The surface this nanobody covered lay mostly along one helix of its target, a bacterial nucleotidyltransferase domain-containing protein. Basic side chains marked one end of that stretch and hydrophobic ones the other, with a strand running alongside. All structures and binding outcomes here were computed, and none was measured.

Target: MKPDSPTIAELVQRIVAVANPVRIILFGSAAREEMTPDSDLDVLVVVPEGQHRRRTAGKIYMNLIGFGTPVDVVVATEDDLQRYGDNFSLVYYPVLREGKEVYAAS

Starting nanobody: QVQLVESGGGLVQAGGSLRLSCAVSGRTSSIDDMGWFRQAPGKEREFVAGINWRDGSSYVADSAKGRFTISRDNAKNSVYLQMDSLKPEDTALYYCAAVRITRGSSRYGYGAEYYWGQGTQVTVSS

Modelled complex:
């Protein structure tokens, strides 16, 4: 199954409303169109350098209350992706290659 | 466990002010963010304002910007929502919420646990 477009659009809106993402990348079963009714939405939220990863996650999860679908959030800075994006043993590697970008600033 | 109890709701005329309080008890040291949500009849629950529990930085929904202020008092384990210039469209059941960020499945991912209060009614007459 693939996630419906209104659900993804609402997810993006809720993240952008409280954070300043550069990109939002959907990954995991949603990106592979292999979702079941019990599947979480997996997202990588890329933020500008200098932003605090855990505090960004706090804002995002606060605004995901009542969203209706469980979401797993990974927060990375642009520097994280430049430094670690080619490391095949880290989460960024498959996300950057197989993920679906659902939001980009400018 | 974390328990949240709201107070301070009531009836107020348009243009008036109210201050909502949320008393927090239990394992409060594990809370990352606190916030306020509201739900009007027939509408979805919507975010109003949030605050980082540890550093006090706040963020406010566009509908409340310039009119509502969220604050905390860690000594009293409380979060407040000061609502000024109230309008009839602010009429809703207001909920306090807390988020605890948890470790996800990888060292880069996060999960969350959520806690809710029972709500306090705010009614703004025209």
């Amino acid at each position: 199954m693939k996630p419906d477009s209104p659900t993804i659009a609402e997810l993006v809106q809720r993240i952008v409303a409280v954070a300043n993402p550069v990109r939002i990348i959907l990954f995991g079963s949603a990106a592979r169109e292999e979702m079941t009714p019990d599947s979480d939405l997996d997202v990588l939220v890329v933020v500008p350098e200098g932003q605090h990863r855990r505090r960004t996650a706090g804002k995002i999860y606060m605004n995901l209350i009542g969203f209706g679908t469980p979401v797993d959030v990974v927060v990375a800075t642009e520097d994280d992706l430049q430094r670690y994006g080619d490391n095949f043993s880290l989460v960024y590697y498959p996300v950057l290659r197989e993920g679906k970008e659902v939001y980009a600033a400018s | 466990q974390v328990q949240l109890v709201e107070s301070g709701g009531g009836l107020v005329q348009a243009g008036g002010s109210l201050r909502l309080s949320c008393a927090v008890s239990g394992r409060t040291s594990s809370i990352d963010d606190m916030g306020w949500f509201r739900q009007a009849p027939g509408k979805e629950r919507e975010f109003v304002a949030g605050i980082n529990w540890r550093d006090g930085s706040s963020y406010v929904a566009d509908s409340a910007k310039g009119r509502f202020t969220i604050s905390r008092d860690n000594a009293k384990n409380s979060v407040y929502l000061q609502m000024d210039s109230l309008k009839p469209e602010d009429t809703a059941l207001y909920y306090c919420a807390a988020v605890r960020i948890t470790r996800g499945s990888s060292r880069y991912g996060y999960g969350a646990e959520y806690y809710w209060g029972q709500g306090t009614q705010v009614t703004v007459s025209s």

Residues are numbered sequentially along each chain, without an antibody numbering scheme. Every swap was made in the binder and compared with the baseline, the best design up to that step.

## Step 1: D32K, G35I, R107K

In CDR1, D32 formed a salt bridge with the target's R54, and G35 grazed its M62. R107 in CDR3 had no regular partner. Given these swaps, the variant was expected to fall far short of the baseline in binding.

No reliable bound arrangement emerged. Lysine facing arginine could repel, and isoleucine could crowd the space a glycine had left, but the effects could not be separated.

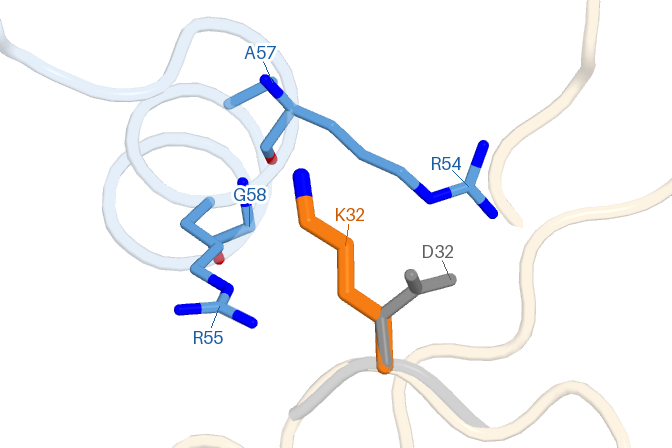
D32K near target R54 and R55, with the variant laid onto the earlier pose (old side chain gray, new one orange, target residues blue). Each close-up shows one of several predicted models, with close polar atoms joined by dashes; the text counts only contacts that most of the models share.

## Step 2: R107K, Y108F, Y114W

In CDR3, R107 was unengaged and Y108 rested on the target's L90 and V91. Y114 lay against target Y61 and I65, hydrogen bonding to the Y61 backbone. Put simply, these swaps made the binder stick more tightly in the prediction, and all three were carried forward.

K107 brushed target L90, F108 kept the tyrosine's partners, and W114 gave up the hydrogen bond but reached target M62. More hydrophobic coverage may have helped, though no single swap could be credited.

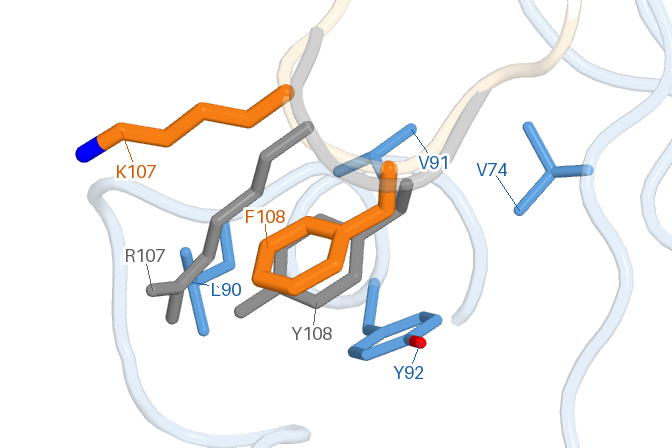
Y108F and R107K beside target V74, L90, V91 and Y92.

## Step 3: F108Y, Y110T, W114Y

F108 touched the target's L90 and V91, and W114 its Y61, M62 and I65. Between them in CDR3, Y110 nestled against target R53, R54, A57 and V75, with backbone hydrogen bonds to Y61 and V73. Once these swaps were introduced, the design became a much weaker predicted binder.

T110 still hydrogen bonded to Y61 and V73 but lost the ring's packing, while Y108 only skimmed target V74. Since the other two swaps restored starting residues, the missing ring was the main suspect.

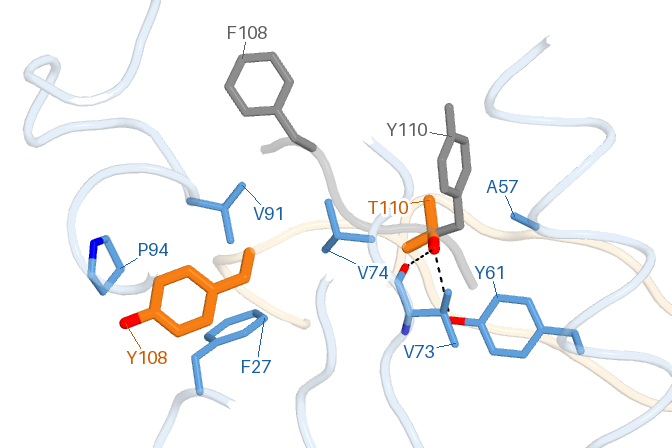
Y110T and F108Y among target A57, Y61, V73, V74 and V91.

## Step 4: S105R

S105 in CDR3 made no lasting contact with the target. When S105R was applied, predicted binding went down.

The arginine formed salt bridges with the target's D40, D42 and D72, yet W114 lost target M62 and framework R45 lost target I65. Exposed charge pairs often gain little over contact with water, and these may not have repaid the disturbed packing.

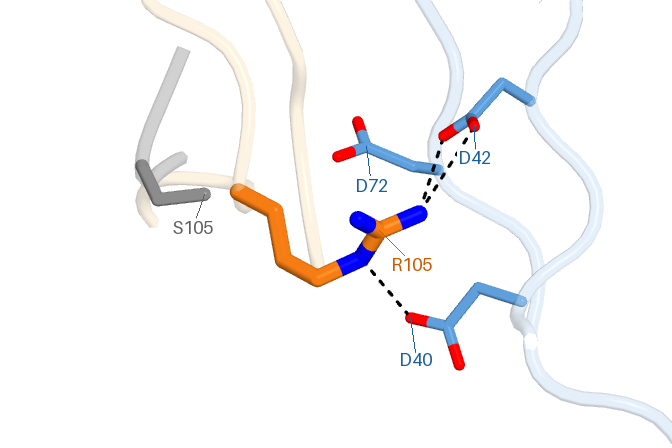
S105R with target D40, D42 and D72.

## Step 5: W114V

W114 spanned the target's Y61, M62 and I65. Given W114V, the variant was expected to roughly equal the baseline, which stayed in place.

Valine kept only I65, but the binder's V99 settled against M62 and its I101 against Y61. Neighbours apparently could cover this patch without a large ring at 114.

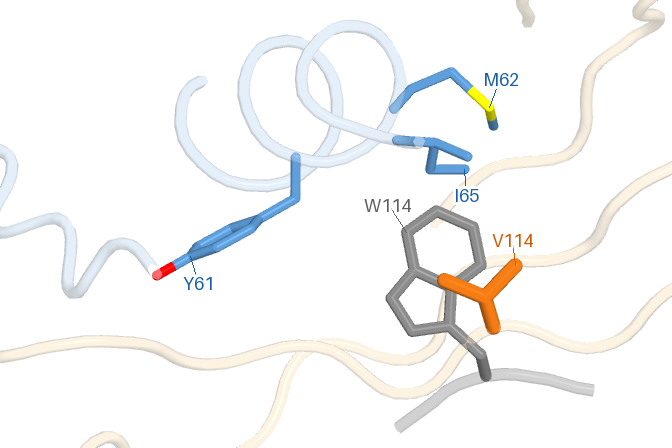
W114V over target Y61, M62 and I65.

## Step 6: D33E, G111K

D33 in CDR1 leaned on the target's M62, and G111 in CDR3 just reached its Y61. Put simply, the pair made the modelled binder stick less tightly.

E33 touched both G58 and M62 on the target, K111 found no consistent partner, and the binder's Y59 lost M62. The longer acid may have crowded the helix, although either swap could have been responsible.

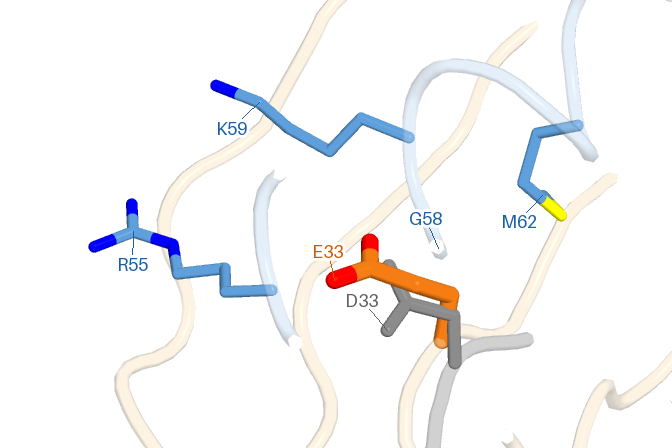
D33E facing target R55, G58, K59 and M62.

## Step 7: G111V

G111 had only its marginal contact with the target's Y61. Once G111V was introduced, the design was predicted to be neither appreciably tighter nor weaker, and the swap was not kept.

Valine did not engage the target, though framework E44 picked up target G66. Position 111 seemed to have room for a small side chain without making use of it.

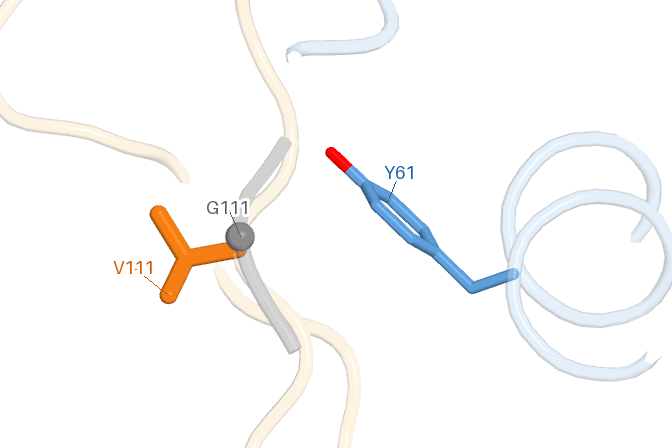
G111V near target Y61.

## Step 8: D32E

D32 was paired with the target's R54. When D32E was applied, computed binding went down sharply.

Glutamate kept the salt bridge and also lay against R54. Elsewhere, the binder's R45, F47 and W114 lost target I65, N63 and M62 respectively, while its V99 gained Y61 and M62. The extra methylene may have shifted how the binder sat, so conserving the charge was not enough.

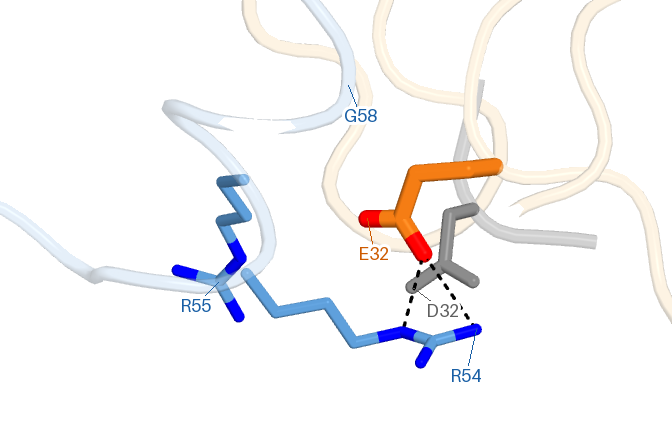
D32E beside target R54, R55 and G58.

## Step 9: V99L, Y110F, A112G

In CDR3, V99 grazed the target's M62, Y110 occupied its site by R53, R54, A57 and V75, and A112 touched target Y61. Given these swaps, the variant was expected to about match the baseline, and none was adopted.

L99 reached target G58 and M62, while G112 lost contact. F110 let go of V75 but kept the other packing and both backbone hydrogen bonds. The hydroxyl therefore looked dispensable, unless the leucine masked a loss.

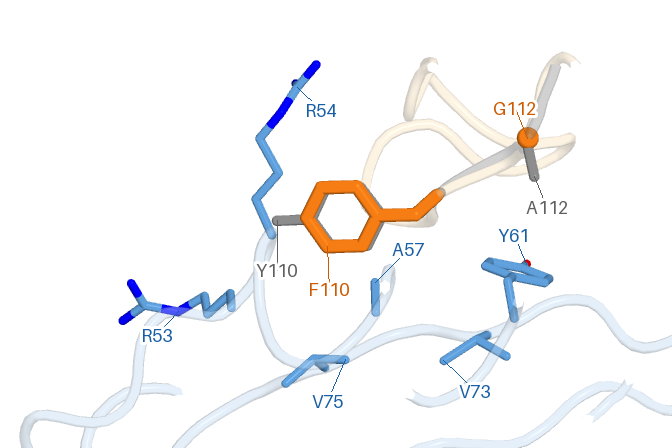
Y110F and A112G with target R53, R54, A57, Y61, V73 and V75.

## Step 10: D33E

This time D33, which rested on the target's M62, was changed alone. Put simply, D33E made the binder stick far less tightly in the model.

E33 moved to target G58, and the binder's W114 and R45 lost target M62 and I65. Together with step 6, this suggested that the longer acid fitted poorly against the helix. The contacts did not explain why the loss had been milder alongside G111K.

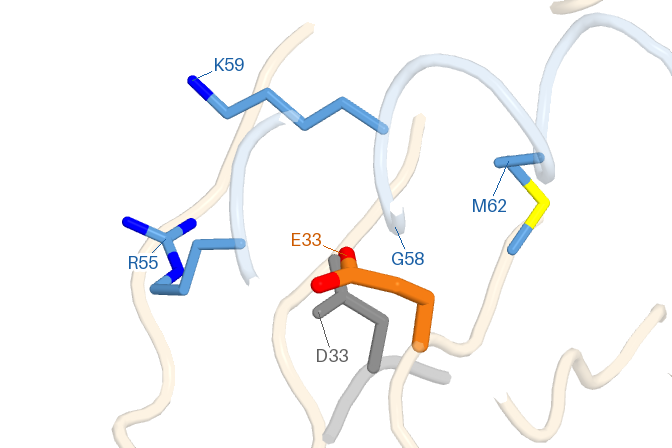
D33E alone, near target R55, G58, K59 and M62.

## Step 11: F108G

The ring of F108 lay on the target's L90 and V91. Once F108G was introduced, the design became a tighter predicted binder and the new baseline.

Glycine made only glancing contact with target V74 and V91, so added packing could not explain the gain. Removing the side chain may have let the CDR3 backbone settle more comfortably beside the target's strand.

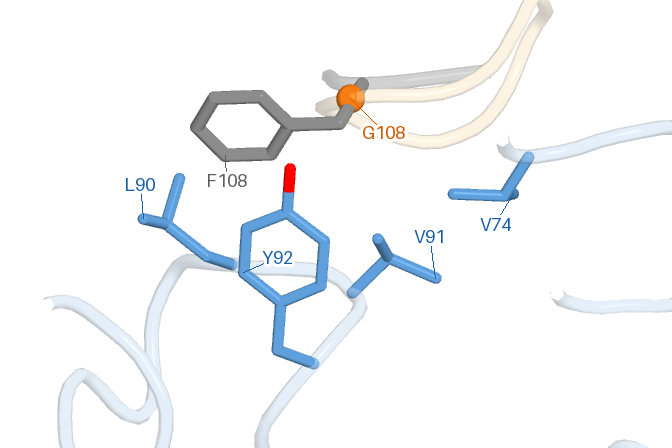
F108G next to target V74, L90, V91 and Y92.

## Step 12: Y110L

Y110 still lay against the target's R53, R54, A57 and V75. When Y110L was applied, predicted binding fell steeply.

Leucine preserved the backbone hydrogen bonds to target Y61 and V73, but its side chain met only A57. This single swap indicated that hydrophobicity alone was insufficient. A broad, flat ring probably suited the long arginine side chains better than a branched group did.

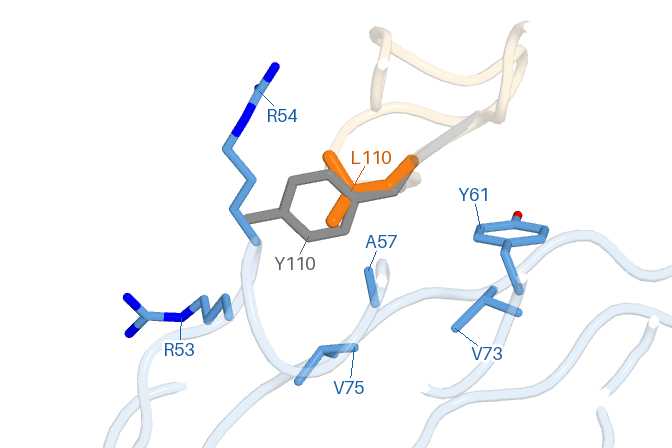
Y110L among target R53, R54, A57, Y61, V73 and V75.

## Step 13: M34V, D55E

M34 in CDR1 brushed the target's M62, and D55 in CDR2 formed a salt bridge with its R55. Given these swaps, the variant was expected to surpass the baseline, and both were carried forward.

V34 remained at the fringe of M62, while E55 lay along R55 without the salt bridge. The binder's S106 gained target V91, and its R54 came close to the target's own R54, a like-charge pairing. These mixed changes did not clearly explain the gain or assign it to either swap.

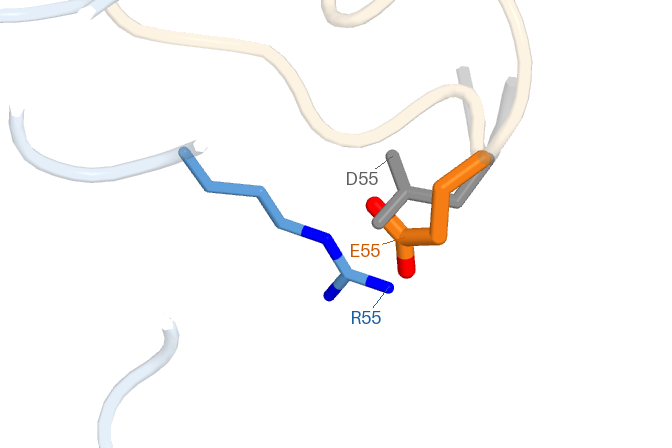
D55E beside target R55.

## Step 14: E55Q

E55 rested against the target's R55. Put simply, E55Q left the binder sticking about as before in the prediction, so glutamate stayed.

Glutamine made the same contact. With similar length and no charge, it suggested that a negative charge was not needed here.

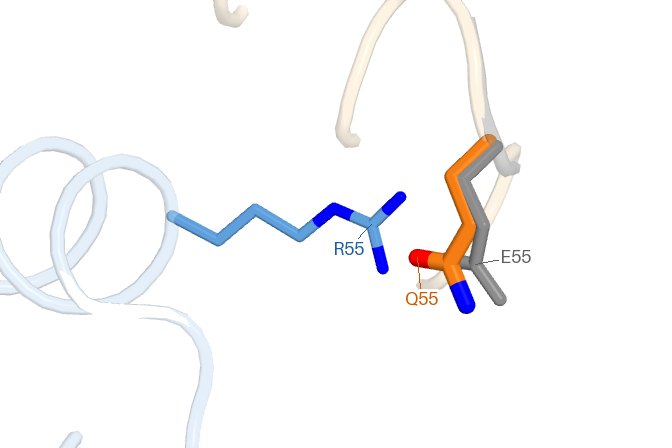
E55Q beside target R55.

## Step 15: D32E, Y59T

D32 touched and salt bridged the target's R54, while Y59 in CDR2 covered its V18, K59 and M62. Once these swaps were introduced, the design became a weaker predicted binder.

E32 retained contact but lost the salt bridge, and T59 reached only V18. The smaller footprint may have hurt, but D32E had already been costly alone, so the share due to Y59T was uncertain.

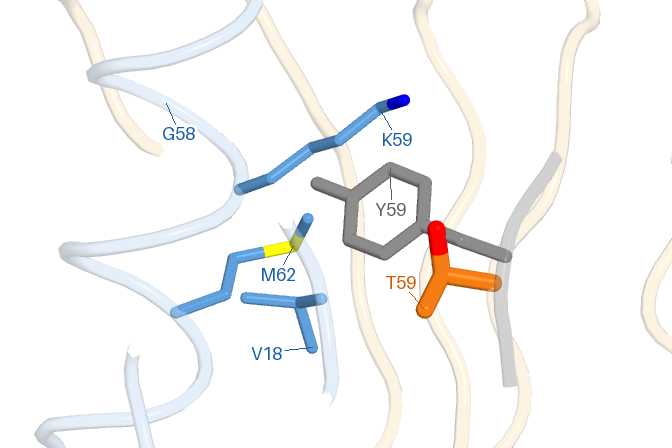
Y59T with target V18, G58, K59 and M62.

## Step 16: Y110N, G111Y, A112S

Y110 sat by the target's R53, R54, A57 and V75, while G111 skimmed its Y61 and A112 pressed against that ring. When these swaps were applied, computed binding dropped a long way.

N110 kept only the backbone hydrogen bonds, S112 stayed on Y61, and Y111 found no partner. A tyrosine one position along apparently could not replace the lost ring, the likeliest cause in light of step 12.

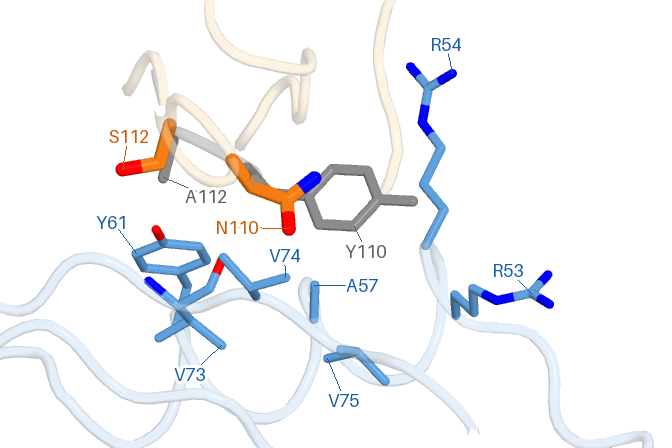
Y110N and A112S near target R53, R54, A57, Y61 and V73.

## Step 17: G50R, Y110R

G50 in CDR2 lay just within reach of the target's M62, and Y110 adjoined its R53 and R54. Given these swaps, the variant was expected to bind far worse than the baseline.

The complex could not be modelled with confidence. R110 would bring positive charge to an already basic site, and R50 would add bulk near M62. Either might have been disruptive.

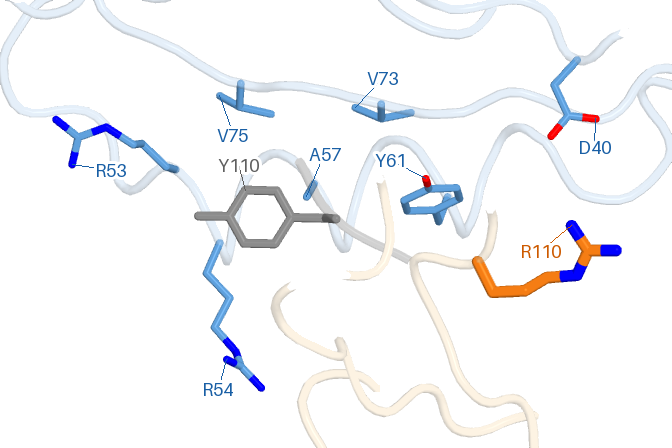
Y110R near target R53, R54, A57 and V75, with the variant laid onto the earlier pose.

## Step 18: N52T, I101Y, Y110H

N52 in CDR2 grazed the target's R55. I101 in CDR3 fitted against target R54, A57 and G58, with a backbone hydrogen bond to R54, and Y110 shared R54 and A57 with it. Put simply, these swaps were predicted to make the binder stick much less tightly.

No trustworthy placement was found. Tyrosine may have been too bulky at 101 and histidine too small and polar at 110, but neither was tested alone.

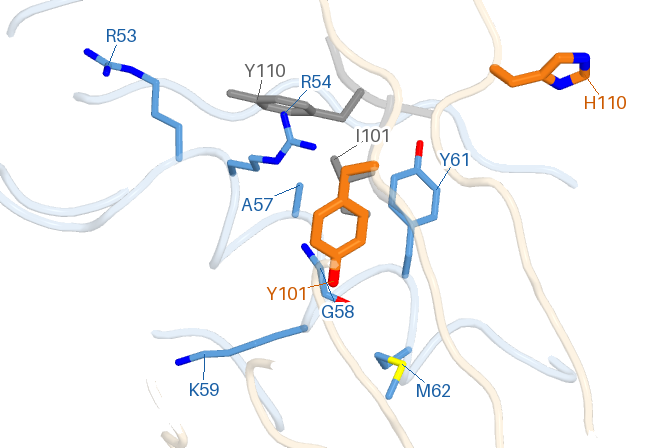
Y110H and I101Y near target R53, R54, A57, G58 and Y61, with the variant laid onto the earlier pose.

## Step 19: S106P, G108V, A112E

In this baseline, S106 touched the target's V91, G108 made a backbone-to-backbone hydrogen bond with its V75, and A112 touched its Y61. Once these swaps were introduced, the design became a weaker predicted binder.

P106 met target L90 and hydrogen bonded to V91 through the backbone, and E112 stayed on Y61. V108 lost contact altogether. Losing the V75 bond was a plausible cause, consistent with a preference for glycine, though the other swaps may have contributed.

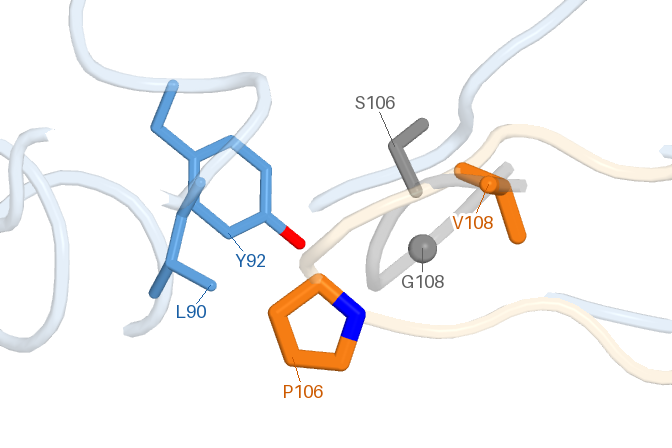
S106P and G108V near target L90 and Y92, with the old binder laid onto the new pose.

## What this target wants from a binder

The best design came from step 13. It differed from the start by M34V, D55E, R107K, Y108G and Y114W, and was predicted to bind far better, with a confidently modelled interface.

Final nanobody: QVQLVESGGGLVQAGGSLRLSCAVSGRTSSIDDVGWFRQAPGKEREFVAGINWREGSSYVADSAKGRFTISRDNAKNSVYLQMDSLKPEDTALYYCAAVRITRGSSKGGYGAEWYWGQGTQVTVSS

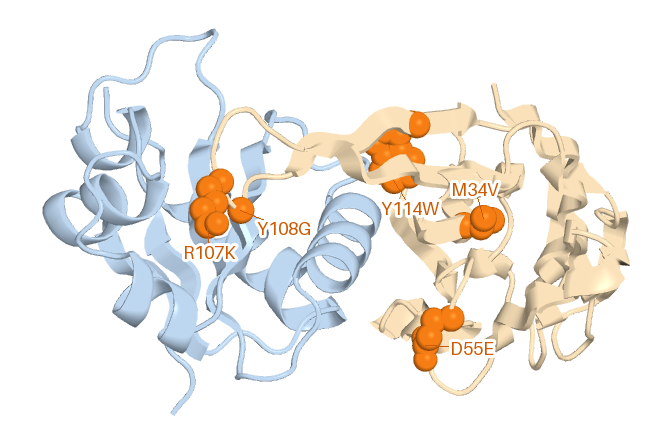
The final complex, with the target pale blue, the binder pale orange and the side chains that differ from the start as orange spheres.

The predictions favored tyrosine, or probably phenylalanine, at binder position 110, set against target R53, R54 and A57 while its backbone bonded to Y61 and V73. They favored glycine at 108, close to the target's strand, and short aspartates at 32 and 33, facing target R54 and M62.

The binder's I101 and Y59 covered the helix, and framework F37, F47 and W116 covered the hydrophobic patch around target M62 and I65, although none was tested alone. There was more freedom at 114 (tryptophan or valine), 111 (glycine or valine) and 55 (glutamate or glutamine).

The predictions argued against lengthening either CDR1 aspartate, giving up the six-membered ring at 110, or reaching for the target's acidic cluster with arginine at 105. On this surface, they favored a close fit over additional charge pairs.